A nanobody aimed at this site faced a mixed chemical problem: exposed β-strands and neighboring loops, with greasy and aromatic side chains interspersed among charged ones. Covering such a surface means burying the hydrophobic parts without stranding a charge or a backbone polar group. The target was a FecR domain-containing protein from Myxococcia.

Target sequence: MRSFQLLPGILLAVLAIASPANGSVVQALELQELVAHANRIVLGRVLFSESFRRPDGQLGTWHRIAVERELRGSAPDEQEVIVETLGGQIGDIAMRVEGEPSFTVGERVLVFMRGGGPYTAFRPVGMGQGVMRVRAEQGVETVRQNREGLMLMRRNEQGRLERSLGALPETQRLDALLSKLRDIVEESAGGIDE

Starting nanobody: QVQLVESGGGLVQAGGSLRLSCTASGRTSSIIAMAWFRQAPGKEREFLATVIFKNDKTYYMDSVKGRFTISRDKGKNTVYLQMDSLKPEDTAVYYCTAYTRGPGGGSYWGQGTQVTVSS

Co-folded model of the target and the binder:
């Protein structure tokens, strides 16, 4: 079993050295790792977004998402969830953080998130890795992971970092992914003998 | 503590038009956005459109874009949904919602108004 820690000391050193000018270098997370790091997993619809100025003077954005299905969660009765990303726009000032996910109003999304509370928004797990987009074409729903602005890295058998395709390298059917997620969540919940 | 009251629903023939209204009362100064949803019998609630109070920017789902128009009247704390070219599949209970600033903000829902489109 691999460690669920995203930022061991060796990975921090490599991230500092290998950062490209237009992307963020992060540890690739497999699907089981996305689930393990998330205290909430929601399929929902983006209602609107609202940028704000953080206390440190940088910009953040709150995304309001209508919950359609809770796949894992500590508050299953909530009708909405608020997810925070870094960056945004207020007036003429804009800030972009490479690797942060984007949210478009009306879009259906599957979000792996952690944190949260009555006065604290949730954060996506693994930046953009934790946000998958759902599309419907001719009655078929598919899902893809948006890795824009991310360079995903994972150690090979020799201990060297190399690029990875992450948890969802290809577009899949939504129902197939939800079935996989249900199985992973059930396995992590108790080790029930099948 | 925001109360929402929808009105303007009713029976209309296909191809016709209706204008729904949603009036907010109570602590309305904290509202930053309002939206319309609908729910047909046996179906999940469906997001339709939203308006952002700060800049009056509007967003529409593809299913209603070009047929429905959301607008508001600042002086009356009222949001409208103009529905044109109505189809039988638009038959549903229509709900207005209002949202307050996050992350500690909430959502508020009206009681709904029935729209029935006959063929």
């Amino acid at each position: 079993m691999r460690s669920f820690q995203l930022l061991p000391g060796i990975l921090l050193a490599v991230l500092a050295i290998a950062s490209p000018a237009n992307g963020s270098v992060v540890q690739a997370l497999e699907l089981q790792e996305l689930v393990a790091h998330a205290n909430r997993i929601v399929l929902g619809r983006v209602l609107f977004s609202e940028s704000f100025r953080r206390p440190d003077g940088q910009l953040g954005t709150w995304h309001r998402i209508a919950v359609e299905r809770e796949l894992r969660g500590s508050a299953p009765d909530e009708q909405e969830v608020i997810v925070e990303t870094l960056g945004g726009q207020i007036g003429d000032i804009a800030m972009r953080v490479e690797g942060e996910p984007s949210f478009t109003v009306g879009e259906r999304v599957l979000v792996f998130m952690r944190g949260g509370g009555p006065y604290t928004a949730f954060r996506p797990v693994g930046m953009g890795q934790g946000v998958m987009r759902v599309r419907a074409e001719q009655g078929v729903e598919t899902v893809r992971q948006n890795r824009e602005g991310l360079m995903l890295m994972r150690r090979n058998e020799q201990g060297r970092l190399e690029r990875s395709l992450g948890a969802l390298p290809e577009t899949q059917r939504l129902d197939a992914l939800l079935s996989k997620l249900r199985d992973i969540v059930e396995e992590s919940a108790g080790g029930i003998d099948e | 503590q925001v109360q929402l009251v929808e009105s303007g629903g009713g029976l209309v023939q296909a191809g016709g038009s209706l204008r729904l209204s949603c009036t907010a009362s109570g602590r309305t100064s904290s509202i930053i956005a309002m939206a319309w949803f609908r729910q047909a019998p046996g179906k999940e609630r469906e997001f339709l459109a939203t308006v952002i109070f700060k800049n009056d920017k509007t967003y529409y789902m593809d299913s209603v874009k070009g047929r429905f128009t959301i607008s508001r009247d600042k002086g009356k704390n009222t949001v409208y949904l103009q529905m044109d070219s109505l189809k039988p599949e638009d038959t549903a209970v229509y709900y207005c919602t209002a949202y307050t600033r996050g992350p500690g903000g909430g959502s508020y829902w009206g009681q709904g108004t029935q729209v029935t489109v006959s063929s």

All structures and binding effects here were computed, and none was tested experimentally. Numbering runs sequentially along each chain, not by an antibody scheme. Target residues are labeled as such, and all others belong to the nanobody. Each candidate was built on, and compared with, the best design so far, the incumbent.

The first candidate had lysine in place of Ile52, phenylalanine in place of Tyr99 and lysine in place of Gly104. It ranked better and became the incumbent. In CDR2, Lys52 traded packing on target Phe48 for a hydrogen bond to the backbone of target Ser49. In CDR3, Phe99 kept the tyrosine's contacts with target Leu47, Phe48 and Arg64. Lys104 reached a loop the glycine had only grazed, bonding to the backbone of target Gly116, Gly117 and Thr120 and lying against target Pro118 and Tyr119. Lysine's long chain and terminal amine suit that job, though no swap could be credited alone.

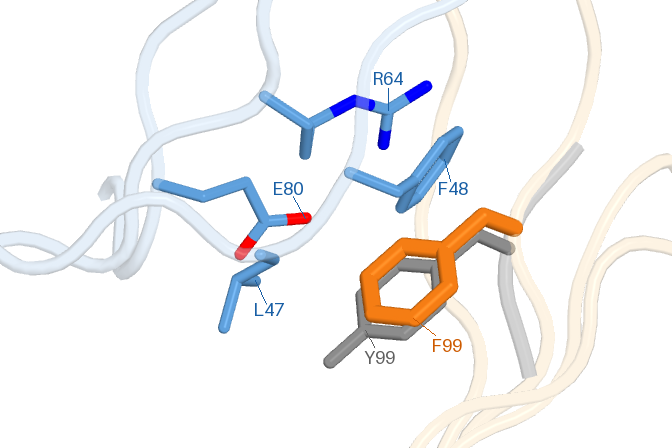
Phenylalanine in place of Tyr99, with the old side chain gray, the new one orange, and target Leu47, Phe48, Arg64 and Glu80 blue. Dashes in these pictures mark polar contacts in a single prediction; the discussion ignores those that don't recur across predictions.

Aspartate in place of Gly105 ranked far worse. The glycine had sat lightly against target Arg64 and Ile82, and the candidate could not be placed reliably. Despite the nearby positive charge, this CDR3 position may have needed glycine's small size or backbone freedom.

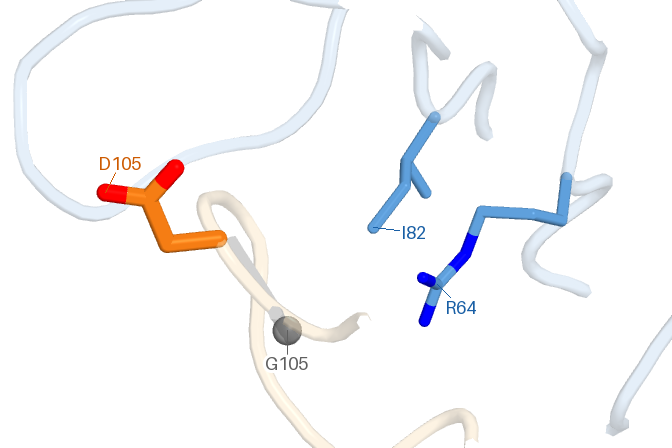
Aspartate in place of Gly105, near target Arg64 and Ile82.

Glutamine in place of Thr100 left predicted affinity about the same, so threonine stayed. Both bonded to target Arg64 through their backbone, which a side-chain change can leave intact.

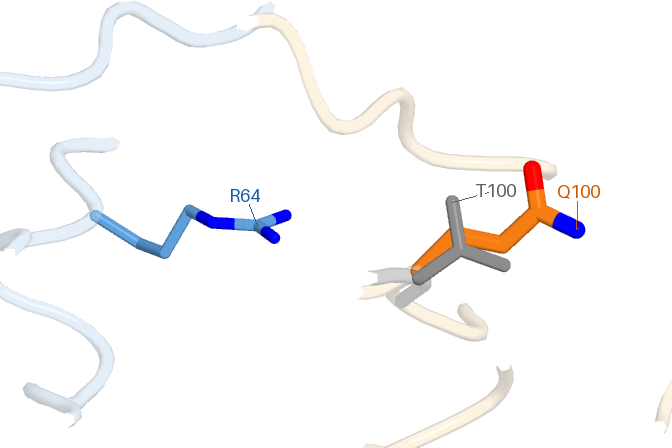
Glutamine in place of Thr100, beside target Arg64.

Arginine in place of Tyr59, leucine in place of Arg101 and valine in place of Pro103 gave a large predicted loss. No dependable pose emerged. Tyr59 in CDR2 had bonded to the backbone of target Val105, Arg101 had formed a salt bridge with target Glu50, and Pro103 had rested on target Trp62, Thr120 and Ala121. Losing any of these might have mattered.

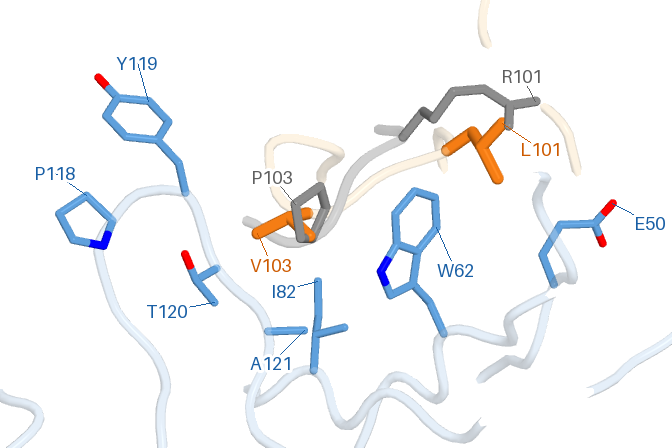
Valine in place of Pro103 and leucine in place of Arg101, with target Glu50, Trp62 and Tyr119.

With glycine in place of Ile32, leucine in place of Phe99 and alanine in place of Lys104, predicted affinity was much lower. The binding geometry was unresolved. Ile32 in CDR1 and Phe99 had both covered target Phe48, so the swaps plausibly thinned that hydrophobic contact, while alanine had no amine for the target loop.

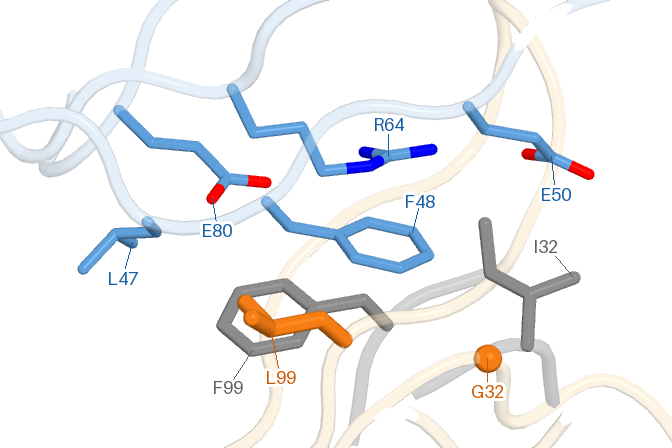
Leucine in place of Phe99 and glycine in place of Ile32, around target Leu47 and Phe48.

Arginine in place of Gly102 was strongly disfavored by the calculation. The glycine had only brushed target Trp62 and Ile82, yet the arginine version found no convincing placement. As at position 105, sparse contact apparently did not mean spare room.

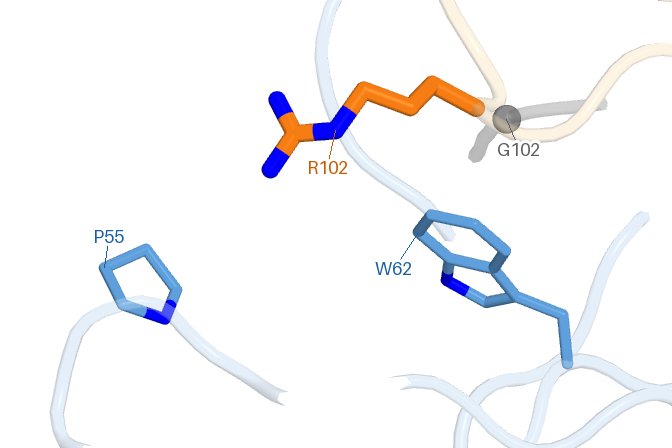
Arginine in place of Gly102, near target Pro55 and Trp62.

Next came tryptophan in place of Thr100, lysine in place of Arg101 and tyrosine in place of Gly105, which ranked far worse. Trp100 kept the backbone bond to target Arg64, but Lys101 failed to reproduce the salt bridge with target Glu50 or the packing on target Trp62. Tyr105 made little contact for its bulk, and Lys104 lost part of its hold on the target loop.

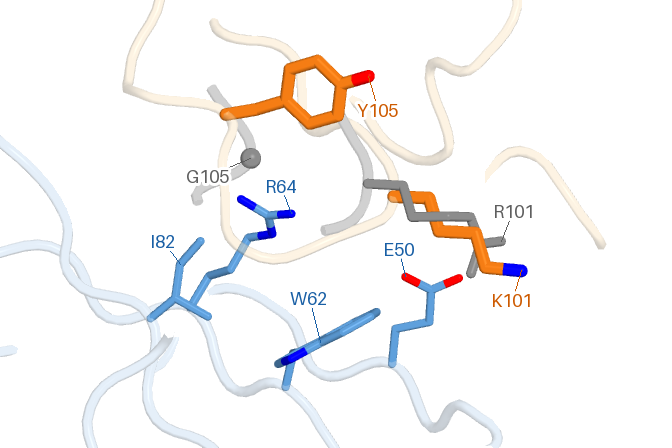
Tyrosine in place of Gly105 and lysine in place of Arg101, with target Glu50, Trp62, Arg64 and Ile82.

Serine in place of Lys52, isoleucine in place of Pro103 and asparagine in place of Lys104 lowered predicted affinity sharply. Ile103 kept proline's contacts and added target Ile82. However, Ser52 had no lasting partner and Asn104 merely leaned on target Tyr119, suggesting that both were too short to make the lysines' hydrogen bonds. The Arg101 salt bridge and Tyr59 hydrogen bond also disappeared.

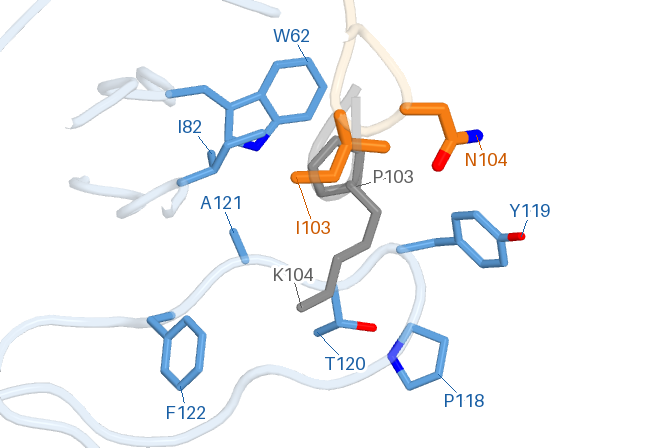
Isoleucine in place of Pro103 and asparagine in place of Lys104, with target Trp62, Ile82 and Tyr119.

Proline in place of Gly106 brought a predicted gain and was carried forward. Position 106 gave up its backbone bond to target Arg64, but Gly105 formed one instead, and Ile32 picked up target Glu50. Since the proline itself hardly met the target, it probably helped by restricting CDR3 to a suitable shape.

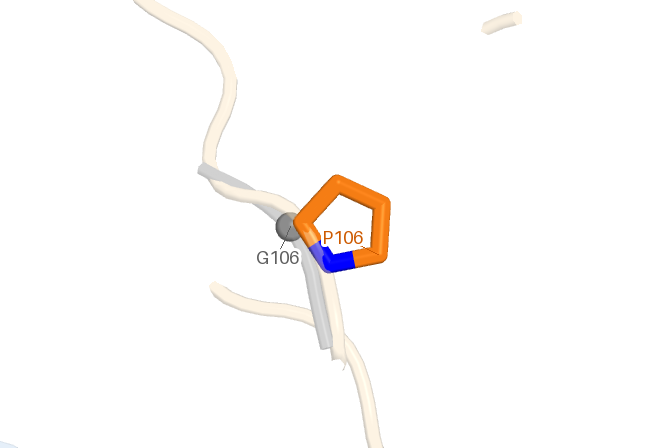
Proline in place of Gly106, with no target residue close enough to be drawn.

A candidate with tryptophan in place of Thr50, leucine in place of Lys52 and valine in place of Lys104 ranked far worse. The nanobody shifted on the target, and neither CDR2 replacement held a steady contact. Val104 only skimmed the surface, and Gly105 lost its bond to target Arg64. Hydrocarbon side chains could not supply the lysines' hydrogen bonds.

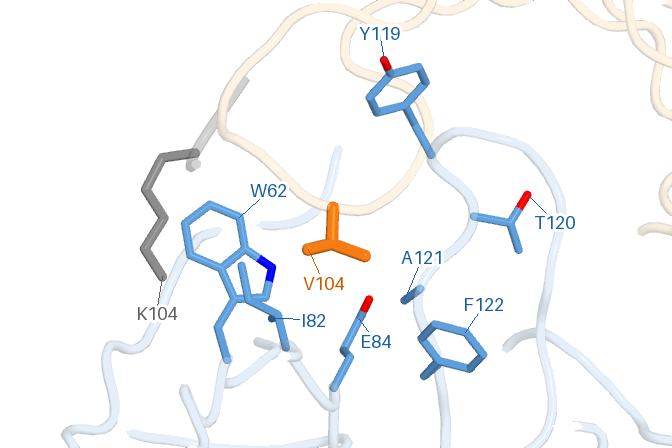
Valine in place of Lys104, near target Ile82, Glu84, Tyr119 and Thr120.

Aspartate in place of Thr100 produced a large predicted loss. The backbone bond to target Arg64 survived, and Gly102 even added one, but Pro103 left target Thr120 and Ala121. Because glutamine had been tolerated, the negative charge may have unsettled the loop, although the contacts did not establish that.

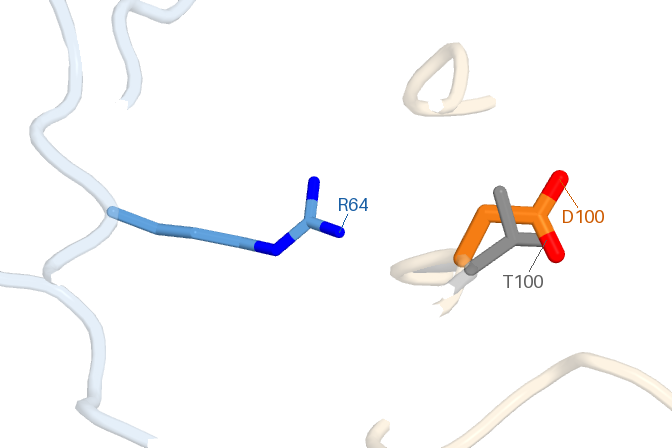
Aspartate in place of Thr100, beside target Arg64.

The calculation heavily disfavored serine in place of Thr50, phenylalanine in place of Tyr59 and methionine in place of Gly105. It settled on no trustworthy pose. Phenylalanine lacked the hydroxyl that presumably bonded to target Val105, and methionine added bulk where Gly105 had met target Arg64. Thr50 had made only slight contact.

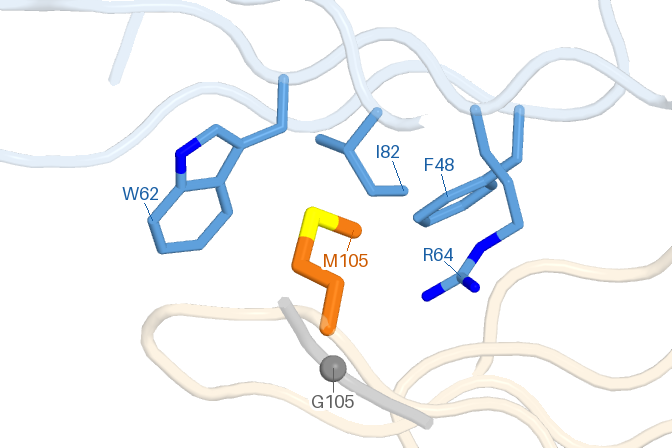
Methionine in place of Gly105, with target Phe48, Trp62, Arg64 and Ile82.

Alanine in place of Ile32, asparagine in place of Thr50 and isoleucine in place of Thr100 ranked better, making a new incumbent. Ala32 still touched target Phe48 but released target Glu50, against which Arg101 now packed. Asn50 hydrogen-bonded to the backbone of target Leu47, which threonine had scarcely reached, and Ile100 kept the backbone bond to target Arg64. An amide suits an exposed strand backbone, but its contribution was not isolated.

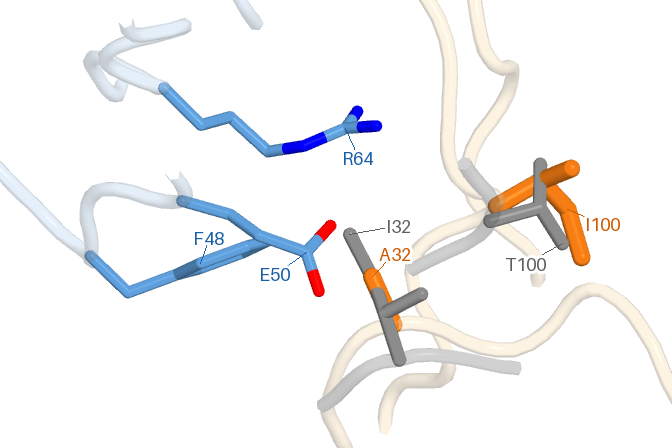
Alanine in place of Ile32 and isoleucine in place of Thr100, with target Phe48, Glu50 and Arg64.

Alanine in place of Ser107 made no appreciable difference to the ranking, and serine was retained. A hydrogen bond to target Glu80 gave way to simple packing, while Lys52 gained contact with target Phe48. The bond may have been worth little more than one to water.

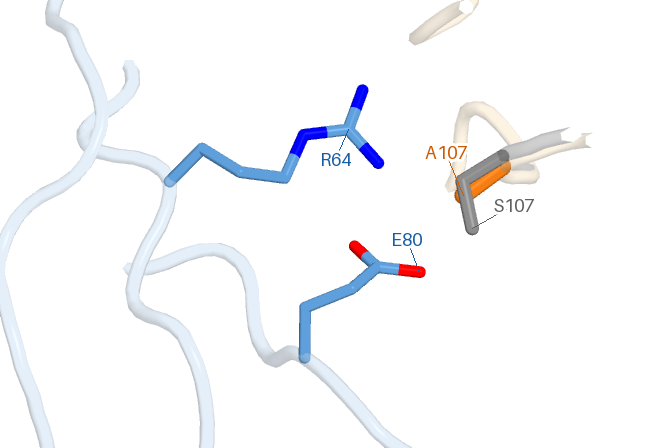
Alanine in place of Ser107, near target Arg64 and Glu80.

Predicted affinity was far lower with serine in place of Lys54, isoleucine in place of Phe99 and glutamate in place of Gly102. Position 54 in CDR2 was marginal before and after. Ile99 kept target Phe48 and Arg64 and gained target Trp62, but lost target Leu47 and Glu80, which the ring had spanned. Glu102 found no firm partner, and Pro103 slipped off target Thr120 and Ala121.

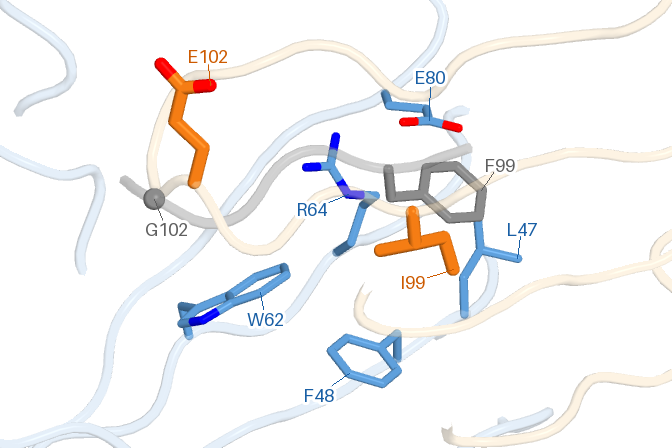
Isoleucine in place of Phe99 and glutamate in place of Gly102, with target Leu47, Phe48, Trp62 and Arg64.

Proline in place of Ala32, isoleucine in place of Phe99 and threonine in place of Pro103 ranked far worse. Without a credible pose, the cause was uncertain, but the swaps disturbed the nanobody's packing partners for both target Phe48 and target Trp62.

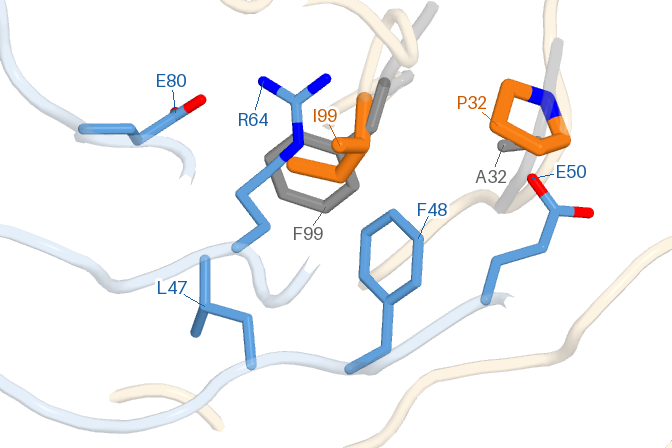
Isoleucine in place of Phe99 and proline in place of Ala32, around target Leu47 and Phe48.

Combining proline in place of Ala32, arginine in place of Asn50 and leucine in place of Phe99 meant a steep predicted loss. The complex was poorly defined. Arginine may have been too long for asparagine's bond to target Leu47, and the aromatic ring at 99 was again missing.

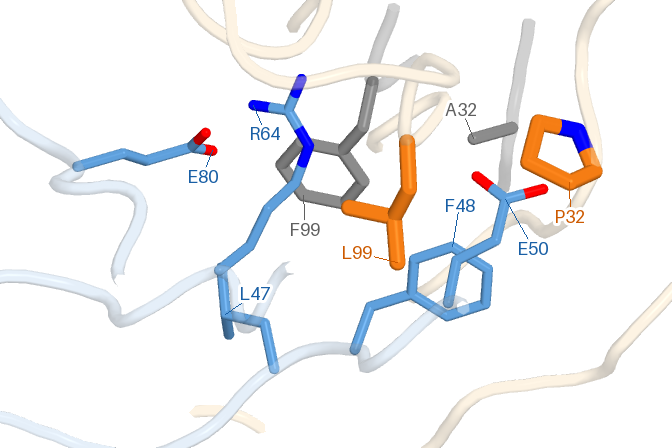
Leucine in place of Phe99 and proline in place of Ala32, with target Leu47, Phe48 and Arg64.

Serine in place of Gly102, isoleucine in place of Pro103 and arginine in place of Lys104 were together strongly disfavored by the calculation. The modeled placement was unreliable. Arginine preserved the charge, but replacing the glycine-proline pair could have reshaped the turn that met target Trp62 and presented Lys104 to target Gly116.

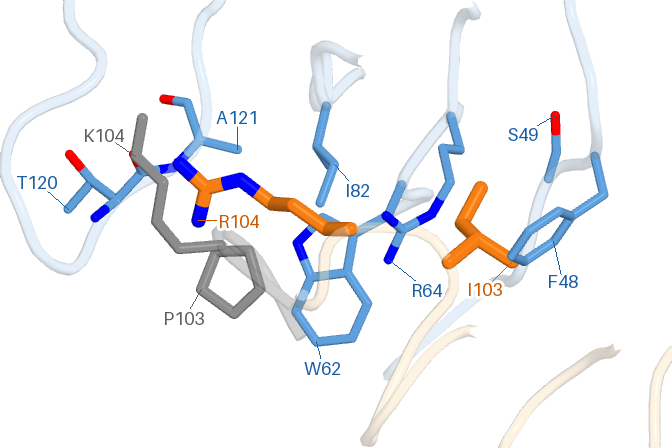
Isoleucine in place of Pro103 and arginine in place of Lys104, with target Trp62, Ile82, Thr120 and Ala121.

The best design overall carried Ala32, Asn50, Lys52, Phe99, Ile100, Lys104 and Pro106. It ranked far better than the start, with a confidently predicted interface.

Final nanobody: QVQLVESGGGLVQAGGSLRLSCTASGRTSSIAAMAWFRQAPGKEREFLANVKFKNDKTYYMDSVKGRFTISRDKGKNTVYLQMDSLKPEDTAVYYCTAFIRGPKGPSYWGQGTQVTVSS

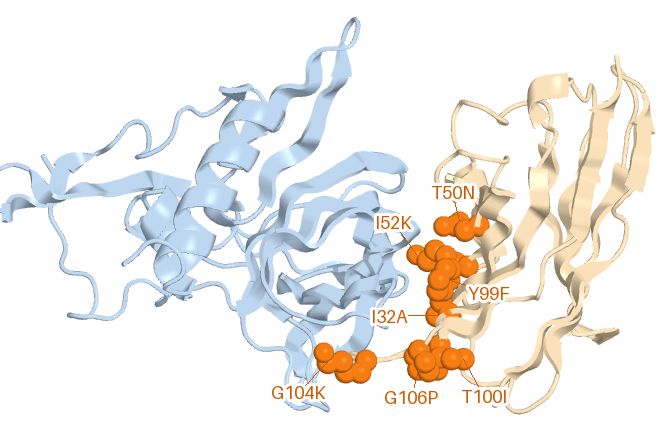
The final complex, with the target pale blue, the nanobody pale orange and the side chains that differ from the start as orange spheres.

The predictions favored hydrophobic cover over target Leu47 and Phe48, supplied by an aromatic ring at 99, Ala32, Ala33 and framework Phe37 and Phe47. Around that patch, they favored side chains able to hydrogen-bond to the target's backbone: Asn50 to target Leu47, Lys52 to target Ser49, Tyr59 to target Val105 and Lys104 to target Gly116. Arg101 paired with target Glu50, and Pro103 rested on target Trp62. Many of these preferences came from grouped swaps and remained tentative.

The clearest single-swap evidence concerned CDR3, whose backbone engaged target Arg64. The calculation favored glycine at 102 and 105, proline at 106 and an uncharged residue at 100, while 107 accepted serine or alanine. It argued against aspartate at 100, aliphatic replacements for Phe99, shortening the lysines at 52 and 104, and filling either glycine position just because it looked empty.